Design review of a minibinder against a SnoaL-like protein

The target is a SnoaL-like domain-containing protein from Pseudonocardiaceae.

Target sequence: MQTTVHRLYAALAAGDVPAAAAVLRPDAVLHVPGTHPLAGEHAGIPAILEFLSATRARSDAGERIDVLDVLDGRDHVAVYCRVRAERGPATLDNPTVHLLRLEDDRVAEIWFHNREQAPVDAFWSGR

Starting binder: SKEEQRRRTVAEVQRRLRERFPGFAIQWALLLGPDGEWVYYFYALPPDDREPPDVFSITQEEAERPLSPEVLRDLEDFAREAAAARAR

Modelled complex:
Amino acid sequence: MQTTVHRLYAALAAGDVPAAAAVLRPDAVLHVPGTHPLAGEHAGIPAILEFLSATRARSDAGERIDVLDVLDGRDHVAVYCRVRAERGPATLDNPTVHLLRLEDDRVAEIWFHNREQAPVDAFWSGR
Amino acid sequence: SKEEQRRRTVAEVQRRLRERFPGFAIQWALLLGPDGEWVYYFYALPPDDREPPDVFSITQEEAERPLSPEVLRDLEDFAREAAAARAR
């Protein structure tokens, strides 16, 4: 499970769309919490990758994810990380857990469990 | 207009991919990459969800004109390589 999760995060960091698509299930769903414009369910490989594109469009360089630990369960992986982004003087520094459910060695669902939601909402709602 | 041409070119790529990938679902998205370039990615989703999709792409600049001979060759090469991989 950790190899699949490592491959996903490496592909996302590199903008390697074929590599990212290879580790997601076709019916994968990303659940983004909050009240900002990017919040909600993003279902399927194209929609999940469009979410990442949207973060780049709404910030200077998209999100940077510093992985601090990867915790394996039976069919879930918890990725303890910090997610950073900038837009001019505005900054996001979000301690969070990404919970991933794996199915057939591919990512089937993703949830973001942010320590504090309000700063995340504020950052992505700004222009 | 460029938008109209982009729609025509994207539709033509999708149509050609459907011909080369019978039974697959052909989906696409326009994505902004880390280098600031907009790229159309086409996902050839197999009917059996056990295999990952094959992914083809053209830049937004390439989509703003009719398919060039270079892009057509790239598409044919992509389809040939994907078919060879499935045969193994």
């Amino acid at each position: 499970m950790q190899t699949t999760v490592h491959r996903l995060y490496a592909a996302l960091a590199a903008g390697d769309v074929p590599a990212a698509a290879a580790v997601l299930r076709p019916d994968a769903v990303l659940h983004v919490p909050g009240t900002h414009p990017l919040a909600g369910e993003h279902a399927g490989i194209p929609a999940i990758l469009e979410f990442l594109s949207a973060t780049r469009a709404r910030s200077d360089a998209g999100e940077r994810i510093d992985v601090l630990d990867v915790l394996d369960g039976r069919d879930h992986v918890a990725v303890y990380c910090r997610v950073r982004a900038e837009r001019g003087p505005a900054t996001l520094d979000n301690p969070t857990v990404h919970l991933l459910r794996l199915e057939d060695d591919r990512v089937a669902e993703i949830w973001f469990h942010n320590r504090e939601q309000a700063p995340v909402d504020a950052f992505w709602s700004g222009r | 207009s460029k938008e109209e041409q982009r729609r025509r070119t994207v539709a033509e790529v999708q149509r050609r991919l459907r011909e080369r990938f019978p039974g697959f679902a052909i989906q696409w998205a326009l994505l902004l990459g880390p280098d600031g370039e907009w790229v159309y990615y086409f996902y050839a989703l197999p009917p059996d969800d056990r295999e990952p999709p094959d992914v083809f792409s053209i830049t937004q600049e390439e989509a703003e004109r009719p398919l060039s001979p270079e892009v057509l060759r790239d598409l044919e090469d992509f389809a040939r390589e994907a078919a060879a991989a499935r045969a193994r």

All structures and binding effects here are model predictions, and experiments might show otherwise.

The first trial applies p.Leu45Ile/p.Arg50Ile to the starting binder, which is the initial baseline. Leu45, on the second strand, grazes target Ile45, and the loop residue Arg50 grazes target Arg106. The pair is predicted to be very harmful to binding. No reliable complex emerges, and two such marginal contacts do little to explain why.

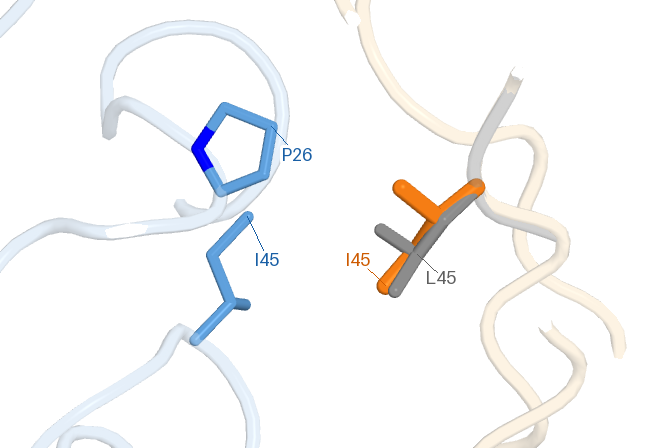
The p.Leu45Ile site near target Pro26 and Ile45, with the old side chain gray, the new one orange and target residues blue. Dashes in these pictures mark polar contacts in a single prediction; some don't hold up in repeat predictions, and the text doesn't count them.

Next comes p.Leu32Ile/p.Arg50Lys. Binder Leu32, on the first strand, makes backbone hydrogen bonds to target Ser53 and Arg56 and rests against Arg56 and Ala57, while Arg50 skims target Arg106. The binder is expected to lose much of its affinity. The model cannot place it with confidence. Branching next to the backbone might disturb the fit at position 32, but the lysine could equally be responsible.

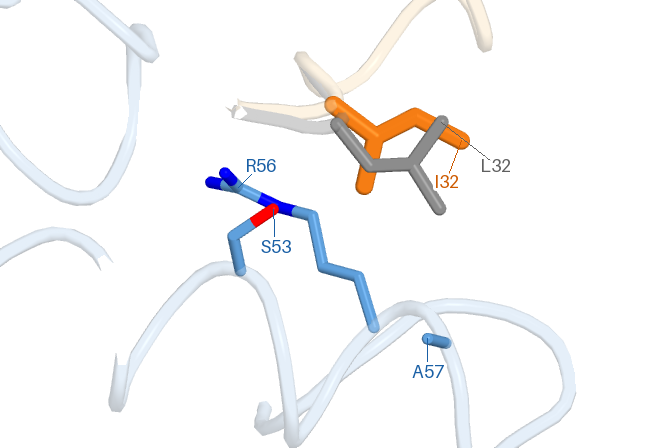
The p.Leu32Ile site with target Ser53, Arg56 and Ala57.

In p.Leu30Gly/p.Val55Leu, binder Leu30 lightly touches target Ser53, and Val55, on the third strand, sits against target Pro18. This variant is predicted to bind far worse. It has no dependable docked position. Glycine may loosen the first strand, or leucine may be too long for the space beside Pro18.

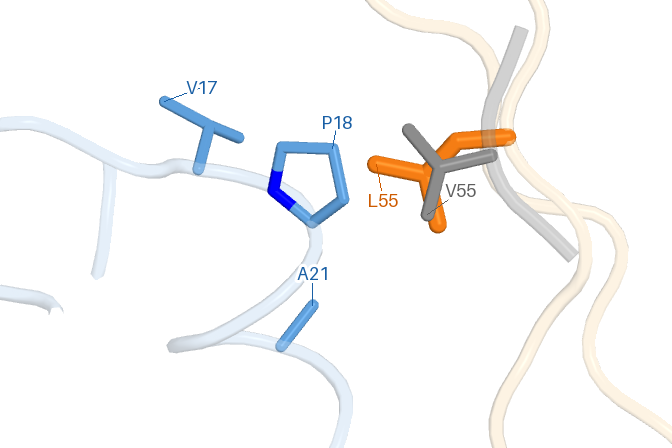
The p.Val55Leu site with target Val17, Pro18 and Ala21.

The trial p.Leu32Met/p.Pro34Val replaces binder Leu32, with its hold on target Ser53, Arg56 and Ala57, and the loop residue Pro34, which lies against target Gly15 and Arg56. Relative to the baseline, it is predicted to bind worse. Met32 keeps the leucine's contacts, whereas Val34 only brushes target Ala13, Ala14, Gly15 and Arg56. The loss of proline's rigid, close fit is a plausible cause, though it is not tested alone.

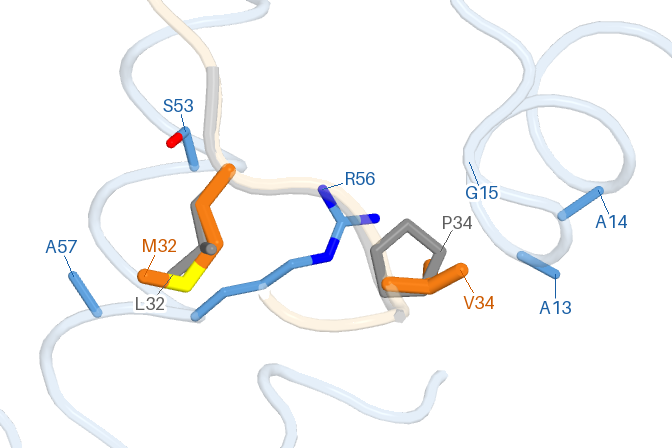
The p.Leu32Met/p.Pro34Val sites with target Ala13, Ala14, Gly15, Ser53, Arg56 and Ala57.

The single mutation p.Leu45Phe changes the binder leucine that just reaches target Ile45. The model suggests that it leaves affinity far higher than before, and it becomes the baseline. Phe45 lies against target Pro26 and Pro46, probably because a broad aromatic face can cover proline rings that leucine misses. Binder Arg50 gains a salt bridge to target Asp104 and a backbone hydrogen bond to Arg106, and binder Pro34 meets target Ala14. In exchange, binder Gln27, Leu31 and Tyr43 ease away from target Pro46, Val17 and Ala21, respectively.

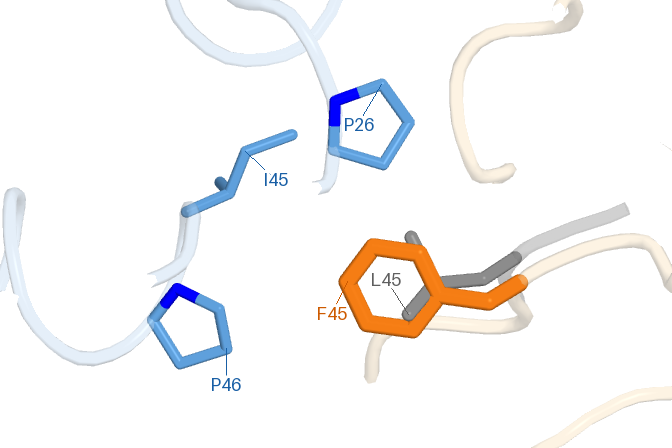
The p.Leu45Phe site with target Pro26, Ile45 and Pro46.

With p.Tyr41Phe, a hydroxyl is removed from the second-strand ring that contacts target Val17. Predicted binding is about unchanged, so the baseline keeps tyrosine. Phe41 still meets Val17, suggesting that the hydroxyl is dispensable. Binder Asp49 adds a backbone hydrogen bond to target Arg106 and binder Pro52 settles on target Ala22, without a net benefit.

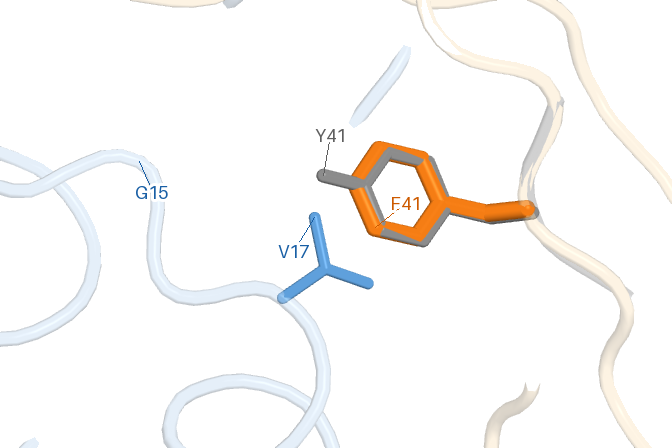
The p.Tyr41Phe site with target Gly15 and Val17.

The mutation p.Tyr43Ser shrinks a binder side chain that spans target Val17, Ile45, Pro46 and Leu49. Its computed effect on binding is severely harmful. No convincing complex remains, most likely because a small polar serine leaves this hydrophobic patch uncovered.

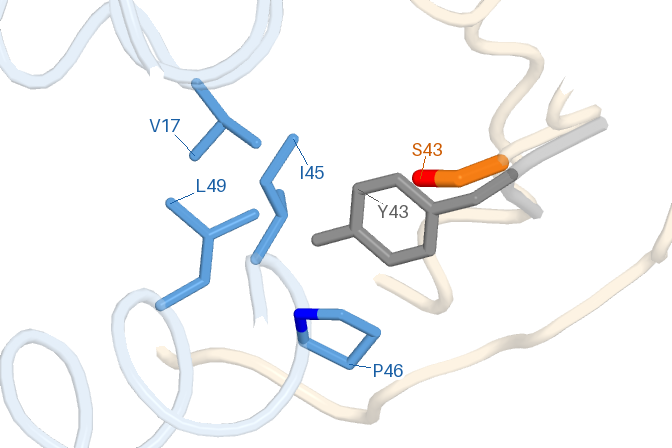
The p.Tyr43Ser site with target Val17, Ile45, Pro46 and Leu49.

In p.Tyr41Leu, the binder ring against target Val17 gives way to an aliphatic side chain. A large loss in affinity is predicted. The binder's placement becomes uncertain. Since phenylalanine is tolerated here, the flat ring seems to supply a fit that hydrophobicity alone does not.

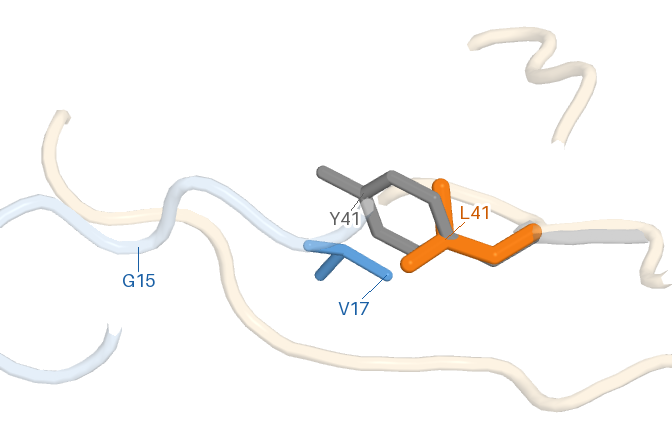
The p.Tyr41Leu variant laid onto the earlier design's pose, with target Gly15 and Val17.

The pair p.Ala25Lys/p.Leu72Val alters the binder's first strand and third helix, at positions with no steady target contact. The modelled interface binds about as before, and neither mutation is kept. Both new residues also stay clear of the target, which probably explains the indifference.

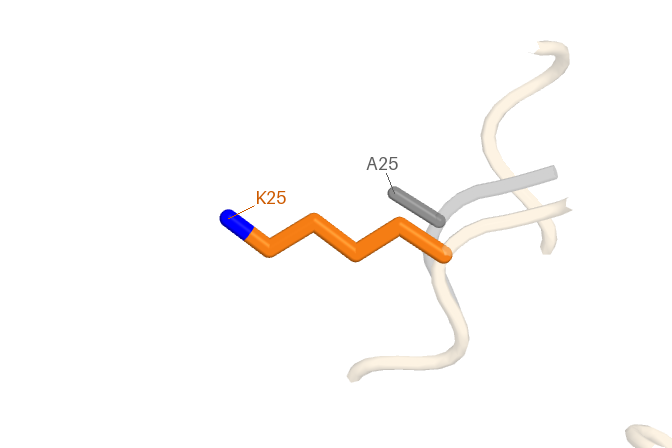
The p.Ala25Lys site, with no target residue close enough to draw.

The trial p.Val55Phe enlarges the binder residue resting on target Pro18. It is expected to bind far worse than the baseline. The model finds no trustworthy arrangement for the complex. Together with the earlier variant carrying leucine here, this suggests room for only a compact side chain.

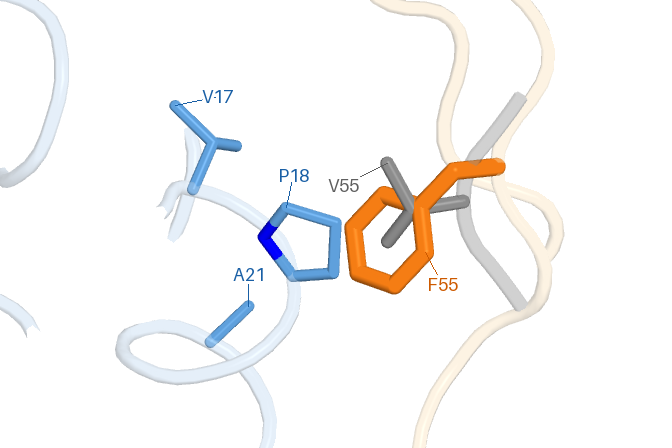
The p.Val55Phe site with target Val17, Pro18 and Ala21.

The combination p.Tyr41Phe/p.Tyr43Phe removes the hydroxyls from both binder tyrosines, the first on target Val17 and the second across Val17, Ile45, Pro46 and Leu49. The model puts affinity higher than before, and both mutations enter the baseline. The rings keep their partners. Binder Leu32 replaces Leu31 against target Ser53, binder Asp49 and Pro52 engage target Arg106 and Ala22, and binder Arg50 loses its bridge to target Asp104. Because p.Tyr41Phe alone is neutral, the gain likely comes from Phe43 or from the pairing, perhaps by sparing a hydroxyl from burial in a nonpolar patch.

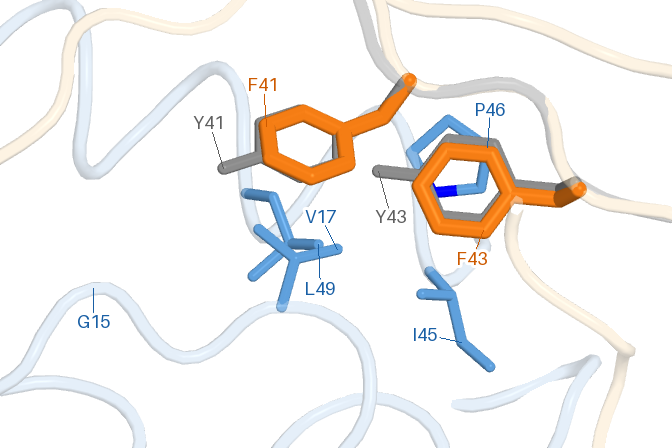
The p.Tyr41Phe/p.Tyr43Phe sites with target Gly15, Val17, Ile45, Pro46 and Leu49.

In p.Leu32Asn/p.Arg50Tyr, binder Leu32 starts out against target Ser53, Arg56 and Ala57, and Arg50 only skirts target Arg106. Predicted binding is sharply reduced. Asn32 preserves the backbone hydrogen bonds but none of the packing. Tyr50 reaches target Arg25 and Pro26 and makes a backbone hydrogen bond to Arg106, while binder Asp49 loses its own bond there and binder Pro34 leaves target Ala14. Lost nonpolar contact at position 32 may outweigh these additions, although the tyrosine could also be costly.

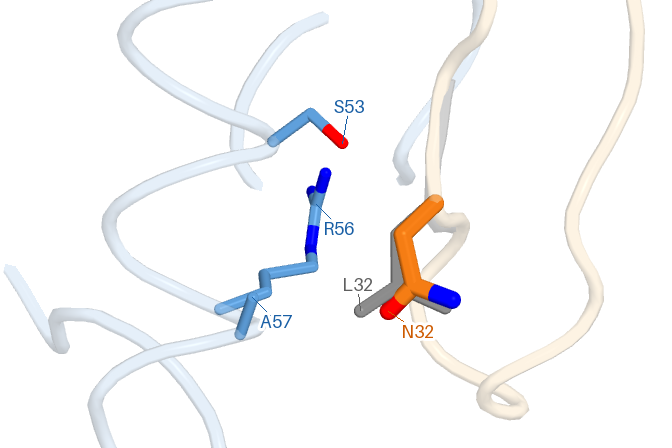
The p.Leu32Asn site with target Ser53, Arg56 and Ala57.

The mutation p.Gly33Phe adds a ring where the binder's first strand has only a glancing contact with target Arg56. The model finds it harmful to binding. Phe33 reaches target Val17, but neighboring binder Pro34 comes away from target Ala14 and Gly15. The rigid bulk appears to buy its contact by displacing the loop.

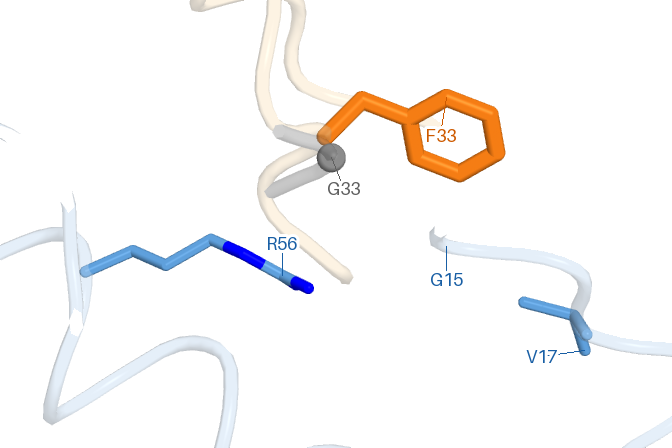
The p.Gly33Phe site with target Gly15, Val17 and Arg56.

Next is p.Gln27Val/p.Phe45Val. Binder Gln27 hardly meets target Pro46, while Phe45 now covers target Pro26, Ile45 and Pro46. The binder is expected to lose affinity relative to the baseline. Val27 contacts Pro46, but Val45 retains only Pro26. Binder Phe43 gains target Ala21 and Asp49 forms a salt bridge with target Arg106, while binder Pro34 slips off target Ala14 and Arg56. The result fits a need for a broad ring at position 45, without isolating it.

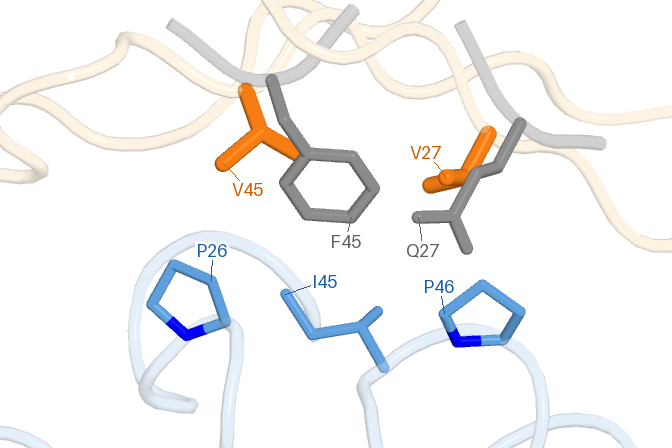
The p.Gln27Val/p.Phe45Val sites with target Pro26, Ile45 and Pro46.

The pair p.Phe41Ser/p.Phe43Met replaces the binder rings that together cover target Val17, Ile45, Pro46 and Leu49. The resulting interface is predicted to bind worse. Ser41 scarcely reaches Val17 and Met43 holds only Pro46, so reduced hydrophobic coverage is the likely cause. The contacts do not explain why this variant stays docked when p.Tyr41Leu does not.

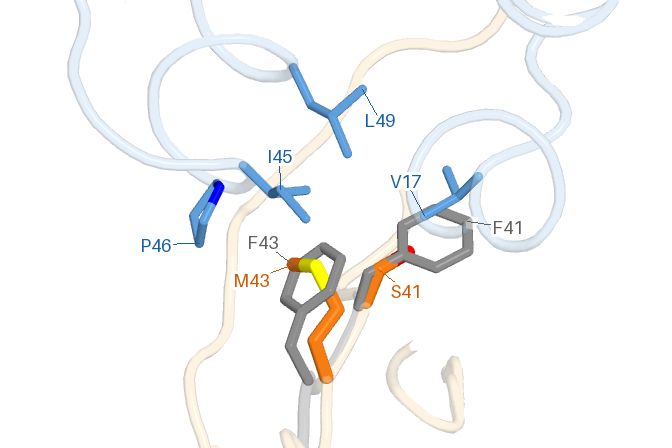
The p.Phe41Ser/p.Phe43Met sites with target Val17, Ile45, Pro46 and Leu49.

In p.Ala29Phe/p.Arg50Ile, binder Ala29 sits against target Pro46 and Glu50, and binder Arg50 grazes target Arg106. This variant's computed binding is far weaker than the baseline's. Phe29 gains no new partner, and Ile50 makes a backbone hydrogen bond to Arg106. Binder Leu31 regains target Ser53, and binder Pro52 leaves target Ala22. Crowding at position 29 or loss of the arginine could be responsible, but the contacts do not settle it.

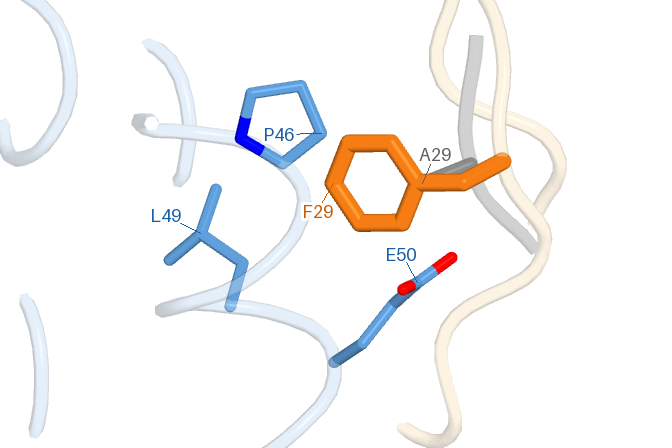
The p.Ala29Phe site with target Pro46, Leu49 and Glu50.

The trial p.Gly33Gln/p.Glu51Leu changes binder residues that lightly touch target Arg56 and Arg106, respectively. The model suggests higher affinity than before, and both mutations are carried forward. Gln33 hydrogen bonds to the backbone of target Gly15, Leu51 remains at the fringe of Arg106, and binder Leu31 takes over from Leu32 in packing against target Ser53. A flexible polar side chain may suit position 33 better than a rigid ring, though the leucine's share of the gain is unknown.

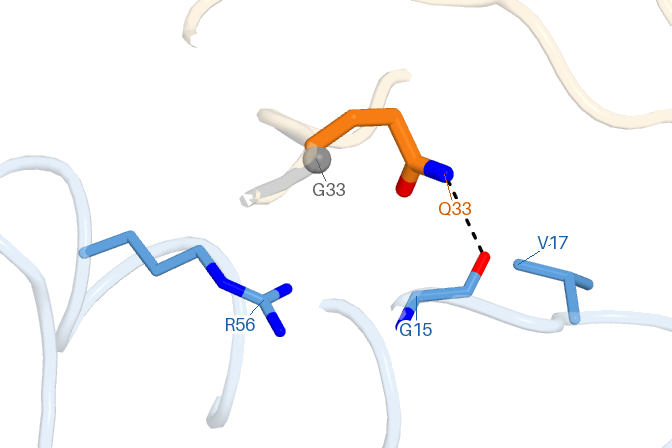
The p.Gly33Gln site with target Gly15, Val17 and Arg56.

The best design overall carries p.Gly33Gln/p.Tyr41Phe/p.Tyr43Phe/p.Leu45Phe/p.Glu51Leu. It has a confidently modelled interface and is predicted to bind far better than the starting binder.

Final binder: SKEEQRRRTVAEVQRRLRERFPGFAIQWALLLQPDGEWVYFFFAFPPDDRLPPDVFSITQEEAERPLSPEVLRDLEDFAREAAAARAR

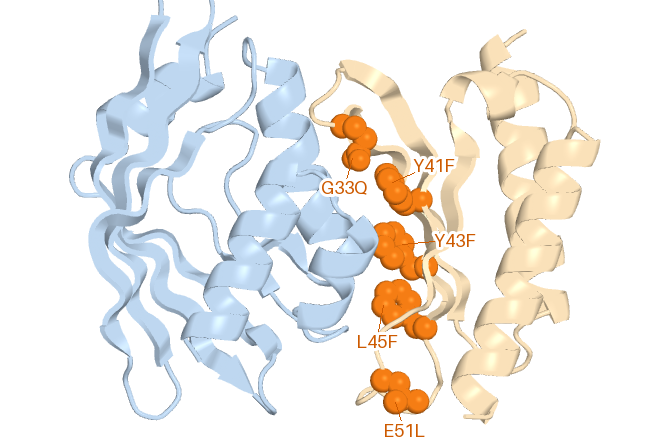
The whole final complex, with the target pale blue, the binder pale orange and side chains that differ from the start as orange spheres.

For this target, the predictions favor a row of aromatic rings on the binder's second strand: Phe41 on target Val17, Phe43 across Val17, Ile45, Pro46 and Leu49, and Phe45 on Pro26 and Ile45. The largest predicted gain is at position 45, and position 41 also accepts tyrosine. Binder Val55 is best left compact against target Pro18.

On less direct evidence, the predictions favor a small binder Ala29 against target Pro46 and Glu50, Leu32 for nonpolar packing on Arg56 and Ala57 alongside its backbone hydrogen bonds, Pro34 against Ala14, Gly15 and Arg56, and Gln33 reaching the Gly15 backbone, together with Leu51. At the polar edge, binder Asp49 pairs with target Arg25. Binder Arg50 is worth keeping, since every variant lacking it fares far worse in the model, although each carries a second mutation. The predictions argue against small or aliphatic replacements for the three rings and against phenylalanine at binder positions 33 and 55.